The target is a bacterial Clp ATPase C-terminal domain-containing protein, possibly just one domain of it. The site is mostly helical, with aliphatic and aromatic side chains lying among many acidic ones.

Target sequence: MPIRVELDALTAVDFVRILTEPDASLAEQYSALMATEGVTLDFRADGVARVAEVAWQVNESTENIGARRLHTVMERLLETISFDAADRSGVTIAVDGEYVEKHLIDLVGDEDLTRYIL

Starting design, a 94-residue minibinder: SEAEIERRAQRIADLLKIVFYPMYRVARRRARRRIKREAKAEGKSAKKAIAAGEAKVKKIMINGLNRLVKNLPDSLKEQAKIAVNRVIDLIKNQ

Predicted structure:
């Protein structure tokens, strides 16, 4: 079989699958890391999908400045999630799509990021 | 072709860096803070304990990254494996 027939362009759905497939999903990996620090997260599949979609939109931007700033926002988002979980001892923090969307908007303000999300 | 595989692998690597490198940095920062606090409470040097804690975070992250490709469709698996190895190299180099 010609190899180039099997190498269609990578899609956003392909990337979401890479992060959400069973056994080694982003949610399990990050939750395991946070558990070693006493933080209990329920990082749900739609939260992971939203993070993946944002990362895709950042990478689709040809403006390198945007990608670097959003990398910082992603770090702040994950730190905020960890802080919320630690602040509410004994409570599992659910990180779903709405949670991610809300905190991305709050962290970035209503700048150019909204054109990537909406 | 090998050029097409390379382009997809690099694109996957770039996407993985956007997500996983912040995860690594946050986990490393929290471990470092906790270890410093524990060492101070015991009157011990934190330096060796910090190095050990950071190595543990790296190991967990690398193991998780290697598992990402396990169940992927064959059409994505080769490019994802190349991409994961690039992200692992980045984490190993700091």
């Amino acid at each position: 079989m010609p190899i180039r027939v099997e190498l269609d362009a990578l899609t956003a759905v392909d990337f979401v699958r890479i992060l959400t497939e069973p056994d080694a999903s982003l949610a399990e990996q990050y939750s395991a890391l946070m558990a070693t620090e006493g933080v209990t997260l329920d990082f749900r599949a739609d939260g992971v999908a939203r993070v993946a979609e944002v990362a895709w939109q950042v990478n689709e931007s040809t403006e390198n400045i945007g990608a670097r700033r959003l990398h910082t926002v992603m770090e702040r988002l994950l730190e905020t999630i960890s802080f919320d979980a630690a602040d509410r001892s004994g409570v599992t923090i659910a990180v779903d799509g709405e949670y991610v969307e809300k905190h991305l908007i709050d962290l970035v303000g209503d700048e150019d990021l909204t054109r990537y999300i909406l | 072709s090998e050029a097409e595989i390379e382009r997809r692998a690099q694109r996957i690597a770039d996407l993985l860096k956007i997500v996983f490198y912040p995860m690594y940095r946050v986990a490393r920062r929290r471990a470092r803070r906790r270890i410093k606090r524990e060492a101070k409470a015991e009157g011990k040097s934190a330096k060796k304990a910090i190095a050990a804690g950071e190595a543990k975070v790296k190991k967990i992250m690398i193991n998780g990254l290697n598992r990402l490709v396990k169940n992927l469709p064959d059409s994505l698996k080769e490019q994802a494996k190349i991409a994961v190895n690039r992200v692992i190299d980045l984490i190993k180099n700091q």

All structures and binding effects here are computed rather than measured. Mutations are always in the binder, whose long first helix makes most of the starting contacts.

In the first trial, Ala31Val raises predicted binding. The alanine, on the first helix, only grazes target Glu37, while valine packs against it, so the extra methyl groups probably fill a small gap. Elsewhere, binder Asn71 loses its hydrogen bond to target Asp23. Val31 goes into the running best.

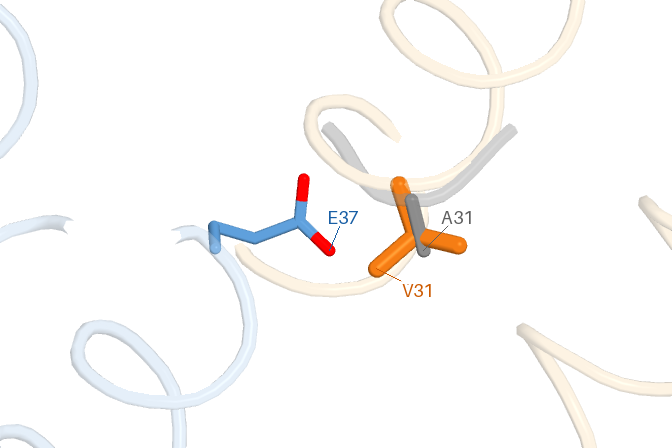
Ala31Val beside target Glu37, with the old side chain in gray, the new one in orange and the target in blue. Dashes in these pictures mark polar contacts in a single prediction; a bond that most other predictions lack is treated as absent in the text.

Compared with the running best, the binder carrying Arg25Gln shows a loss of predicted affinity. This first-helix arginine lies against target Glu75 and forms a salt bridge with it. Glutamine is shorter and neutral and hardly reaches the glutamate, which suggests that the charge pair matters. Arg25 stays.

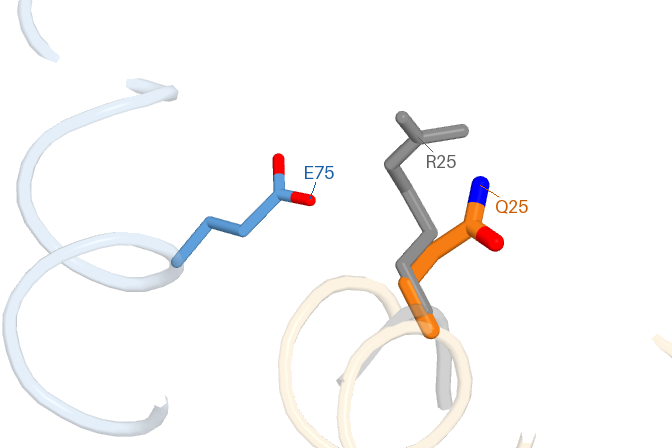
Arg25Gln with target Glu75.

Arg30Asn, also in the first helix, is predicted to disfavor binding. Arginine rests on target Met34 and Glu37, and asparagine trades both for a hydrogen bond to target Ser82. Binder Val31 also comes away from Glu37. The new polar contact apparently cannot replace the packing of a long side chain, and the mutation is dropped.

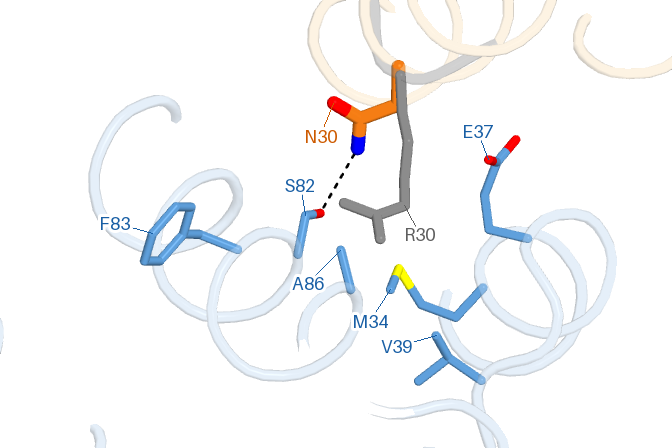
Arg30Asn among target residues including Met34, Glu37 and Ser82.

Today's trial is Arg25Phe + Met61Ser + Leu68Met + Ser75Ile. Predicted call: greatly reduces binding. In the running best, Arg25 pairs with target Glu75, and on the second helix Met61 meets target Leu33 while Leu68 meets target Ile18 and Ala24. Ser75, on the third helix, has no lasting contact. The variant cannot be placed reliably on the target, so its contacts are unknown. Lost charge and hydrophobic surface are plausible causes, but no mutation is isolated. None is kept.

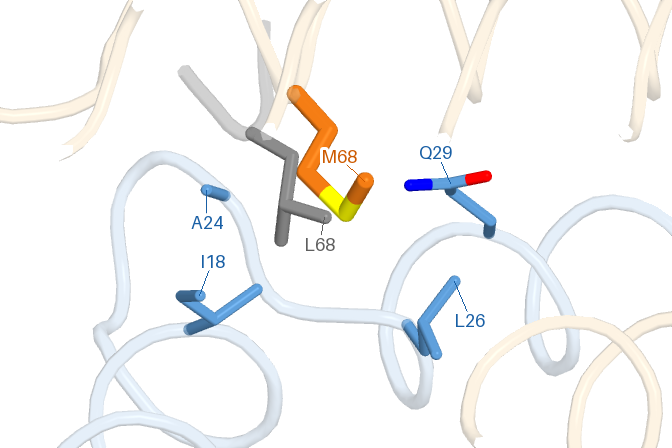
Leu68Met with target Ile18, Ala24, Leu26 and Gln29.

Here Ile60Asn sharply lowers modelled binding. The second-helix isoleucine sits against target Leu33, which asparagine only brushes, and binder Met23 loses its contact with the same leucine. An amide is probably a poor cover for this hydrophobic spot. Ile60 remains.

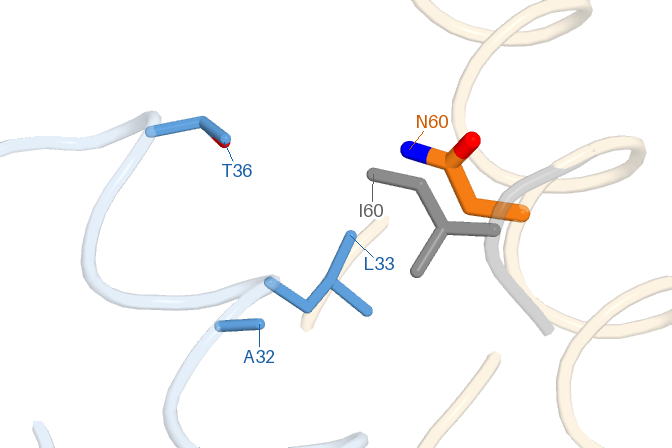
Ile60Asn with target Ala32, Leu33 and Thr36.

Against the running best, Val26Lys + Arg33Leu + Val57Tyr + Leu76Tyr shows a large loss of predicted affinity. Binder Val26 nestles among target Tyr30, Glu75, Leu78 and Glu79, while the other three original residues make only glancing contacts. No dependable bound arrangement emerges for the variant. Lysine may fit the partly hydrophobic niche badly despite the nearby acids, though the other mutations could be responsible. The set is discarded.

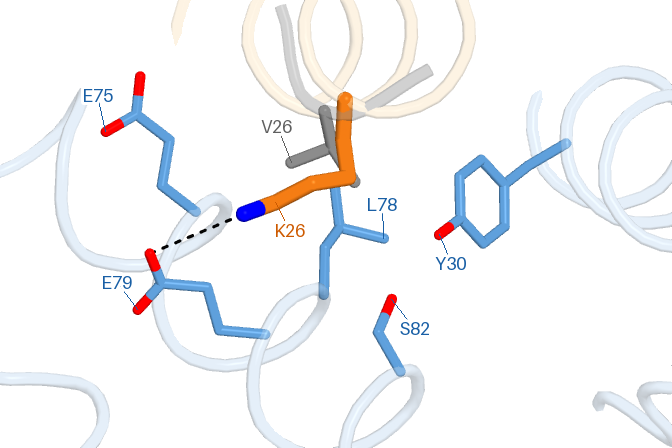
Val26Lys with target Tyr30, Glu75, Leu78, Glu79 and Ser82.

Ile12Leu + Leu65Lys + Leu68Phe + Leu76Val, spread over all three helices, is predicted to strongly disfavor binding. Binder residue 12 shifts from target Leu10 to target Phe15. Phe68 keeps target Ile18 but exchanges Ala24 for Leu19 and Pro22. Lys65 skims target Gln29 as leucine does, and Val76 loses the faint contacts with target Leu10 and Asp14. Binder Phe20 and Met23 also release target Gln29 and Leu33, respectively, so the combination may unseat the first helix. The running best is unchanged.

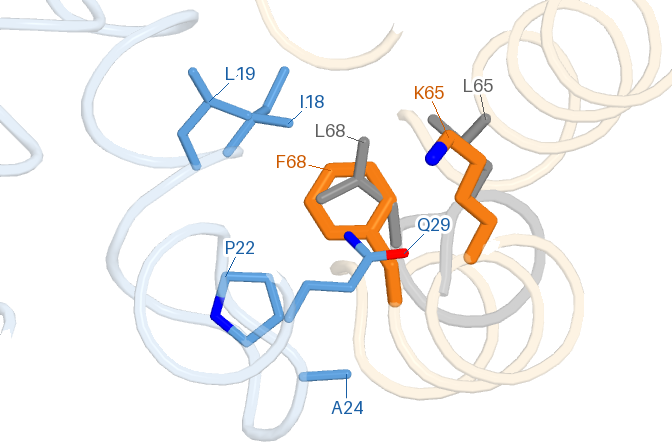
Leu68Phe and Leu65Lys with target Ile18, Leu19, Pro22, Ala24 and Gln29.

Next is Arg8Asn + Leu15Phe + Phe20Tyr + Ser75Lys. Predicted call: enhances binding. On the first helix, binder Leu15 contacts target Phe15, Trp56 and Asn59. Phenylalanine keeps both aromatic partners, gives up Asn59 and reaches target Leu19, Ala52 and Ala55, plausibly filling a hydrophobic pocket more fully. Tyr20 preserves the ring's packing with target Leu19 and Gln29 and adds a hydrogen bond to Gln29. Binder residue 8 moves from target Ala9 to Leu10, while residue 75 has no stable partner before or after. The credit belongs to the set, and all four mutations join Val31 in the running best.

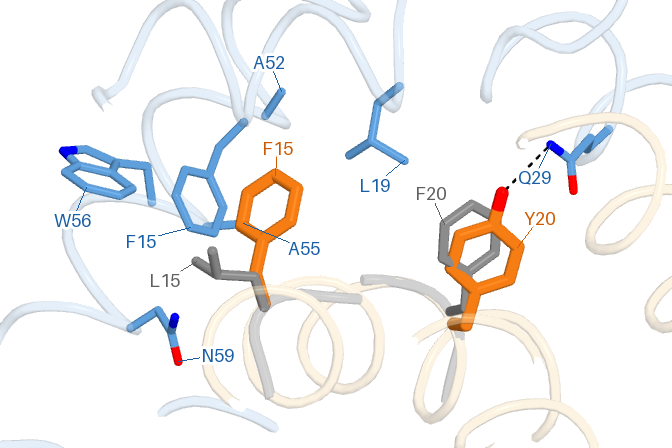
Leu15Phe and Phe20Tyr with target Phe15, Leu19, Gln29, Ala52, Ala55, Trp56 and Asn59.

Here Ile18Val keeps predicted binding about steady. Both side chains reach from the first helix to target Ala55, Val58 and Asn59, so isoleucine's extra carbon seems dispensable. With no clear gain, the binder retains Ile18.

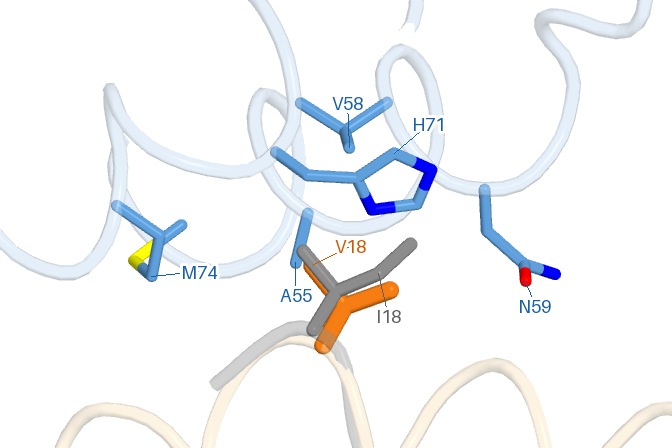
Ile18Val among target residues including Ala55, Val58 and Asn59.

Relative to the running best, the binder carrying Asp14Ala + Phe15Tyr + Pro22Ala + Leu72Asp shows a steep fall in computed affinity. Ala14 loses a marginal contact with target Asn59. Tyr15 hydrogen-bonds to that asparagine and reaches target Leu70, but leaves Leu19, Ala52 and Ala55, perhaps because its hydroxyl suits the nonpolar pocket poorly. Ala22 loosens proline's fit against target Met74 and Glu75, and Asp72, in a loop, gives up leucine's contact with target Ile18. These packing losses probably add up, though their shares are unknown. Nothing carries forward.

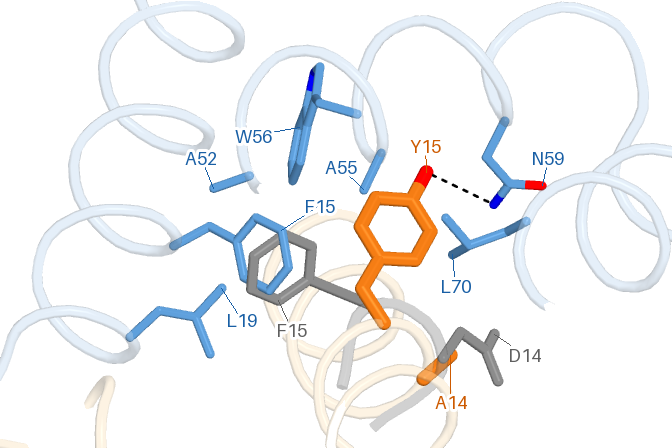
Phe15Tyr and Asp14Ala with target Phe15, Leu19, Ala52, Ala55, Trp56, Asn59 and Leu70.

Tyr20Met, within the binding region, disfavors modelled binding. Methionine still touches target Gln29 but loses both the hydrogen bond to it and the contact with target Leu19. Tyrosine probably suits this mixed surface because it offers a ring and a polar tip together. Tyr20 stays.

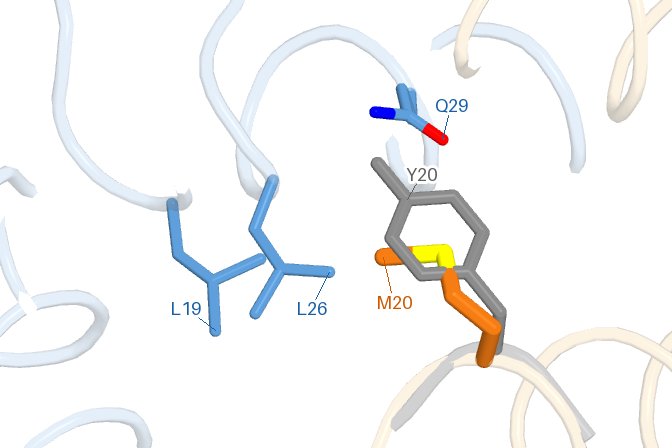
Tyr20Met with target Leu19, Leu26 and Gln29.

The next trial is Ile50Leu. Predicted call: does essentially nothing to binding. Neither side chain engages the target consistently from this second-helix position, which likely explains the tolerance. Binder Ile18 switches from target Val58 to Leu70 without evident cost. The running best keeps Ile50.

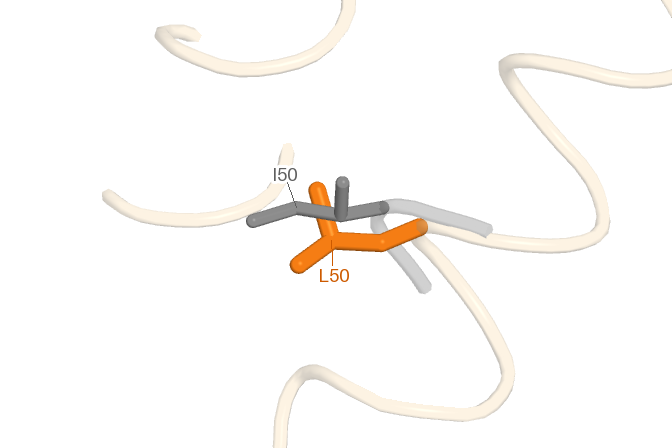
Ile50Leu, with no target residue near enough to be drawn.

Here Met23Leu greatly lowers predicted binding. From the first helix, methionine spans target Leu26, Tyr30 and Leu33. Leucine keeps the latter two and picks up target Leu78, but misses Leu26. Hydrophobicity alone seems insufficient, and methionine's flexible, unbranched shape may be what fits. The mutation is set aside.

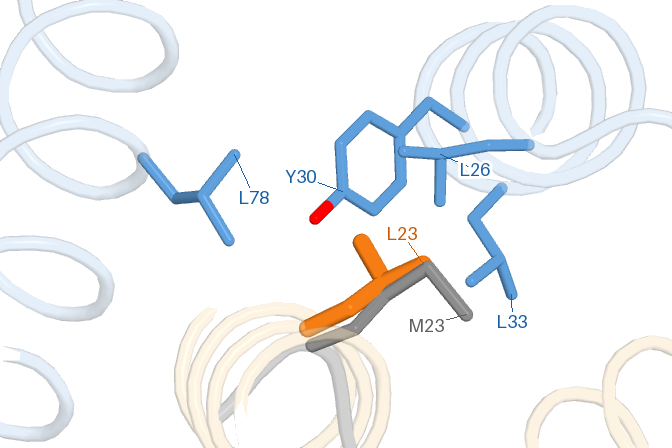
Met23Leu with target Leu26, Tyr30, Leu33 and Leu78.

Compared with the running best, Met23Tyr shows a large loss of expected affinity. Tyrosine presses against target Gln29, Tyr30, Leu33 and Leu78 and hydrogen-bonds to the backbone of the first two. Like leucine, however, it loses target Leu26. Both results suggest that fit at this spot matters more than added contacts. Met23 remains.

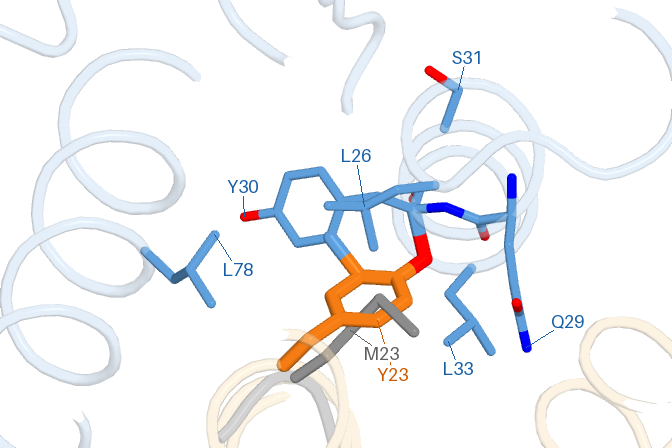
Met23Tyr among target residues including Leu26, Gln29, Tyr30, Leu33 and Leu78.

Asn8Arg + Phe15Leu + Lys17Gly + Lys75Ser is predicted to weigh heavily against binding. Three of these restore starting residues. Binder Leu15 regains target Asn59 but withdraws from Leu19, Ala52 and Ala55. Arg8 leaves target Leu10 and hydrogen-bonds to the backbone of target Leu7 and Asp8, and Ser75 gains a hydrogen bond to Asp8. Gly17 loses a slight contact with target His71. An emptier pocket could explain the result, but glycine may also destabilize the first helix, so position 15 is not isolated. The set is dropped.

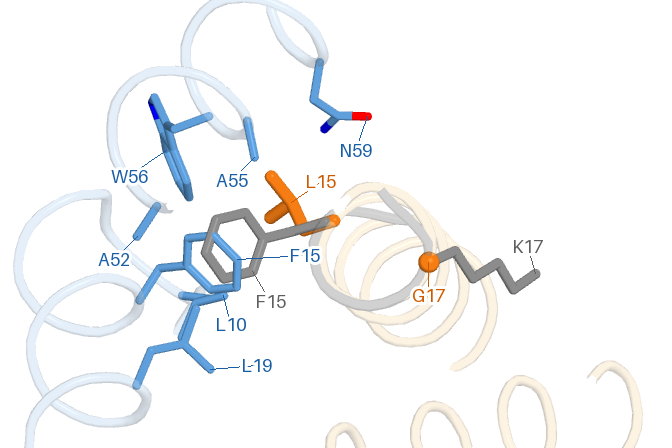
Phe15Leu and Lys17Gly among target residues including Phe15, Leu19, Ala52, Ala55 and Trp56.

Now comes Arg25Met + Ala27Lys + Arg29Tyr + Asn71Val. Predicted call: severely reduces binding. In the running best, Arg25 and Arg29 form salt bridges to target Glu75, with Arg29 also reaching Glu79. Binder Ala27 lies against target Leu33, and the loop residue Asn71 grazes target Glu21, Pro22 and Asp23. The variant's placement is too uncertain to read contacts from. Removing both arginines from an acidic patch and putting a charge beside a leucine are each plausible penalties. The running best stands.

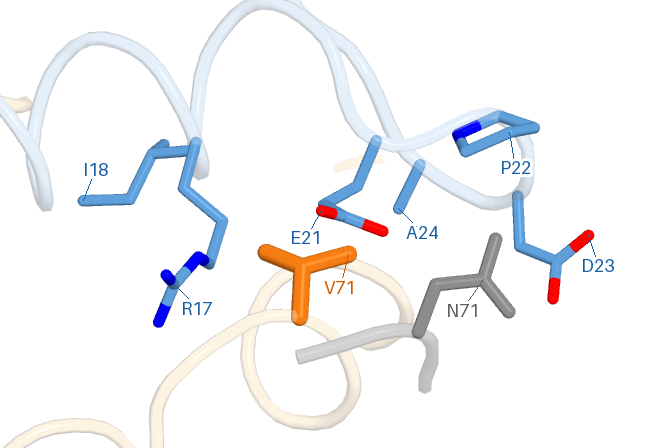
Asn71Val among target residues including Glu21, Pro22 and Asp23.

Here Arg34Gln lowers computed binding. The first-helix arginine lies along target Glu37 in a salt bridge, whereas glutamine finds no lasting partner. Binder Arg30 takes up a bridge to Glu37, but apparently does not compensate, and binder Val31 loses its contact there. Arg34 is retained.

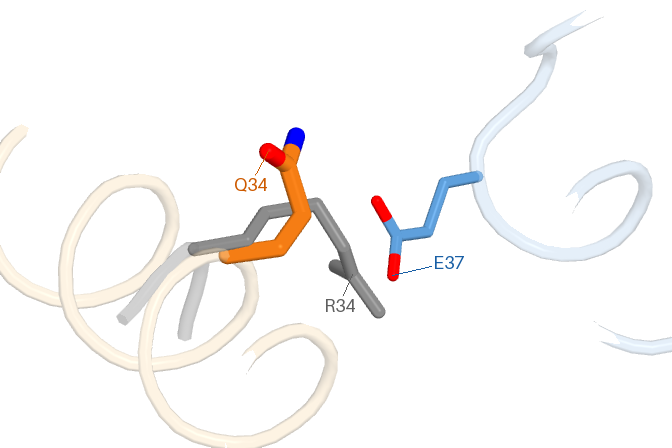
Arg34Gln with target Glu37.

The overall best is Arg8Asn + Leu15Phe + Phe20Tyr + Ala31Val + Ser75Lys. It is predicted to bind far better than the starting design, and its interface is modelled with confidence.

Final sequence: SEAEIERNAQRIADFLKIVYYPMYRVARRRVRRRIKREAKAEGKSAKKAIAAGEAKVKKIMINGLNRLVKNLPDKLKEQAKIAVNRVIDLIKNQ

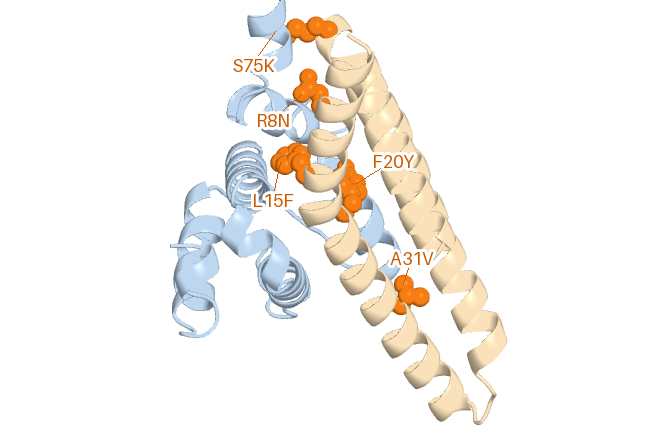
The whole final complex, with the target in pale blue, the binder in pale orange and side chains that differ from the start as orange spheres.

The predictions favor a long helix that covers the target's hydrophobic patches and meets its glutamates with arginines. The preferred binder has phenylalanine at 15, in the pocket lined by target Phe15, Leu19, Ala52, Ala55 and Trp56, although that evidence comes only from combined mutations. Single mutations support tyrosine at 20 against target Leu19 and Gln29, methionine at 23 reaching target Leu26, valine at 31 beside target Glu37, and hydrophobic isoleucine at 60 over target Leu33. Either isoleucine or valine serves at binder position 18.

Arginine is favored at binder positions 25 and 34 for salt bridges to target Glu75 and Glu37, and at 30 apparently for its reach to target Met34. Binder Arg29 and Arg33 add charge pairs, and Pro22, Val26, Ala27, Met61, Leu68 and Leu72 add nonpolar packing, but these are tested only in groups. The predictions argue against replacing interface arginines with shorter neutral residues, putting polar groups on hydrophobic contacts, using a branched or aromatic side chain at 23, and accepting a new hydrogen bond at the expense of existing packing.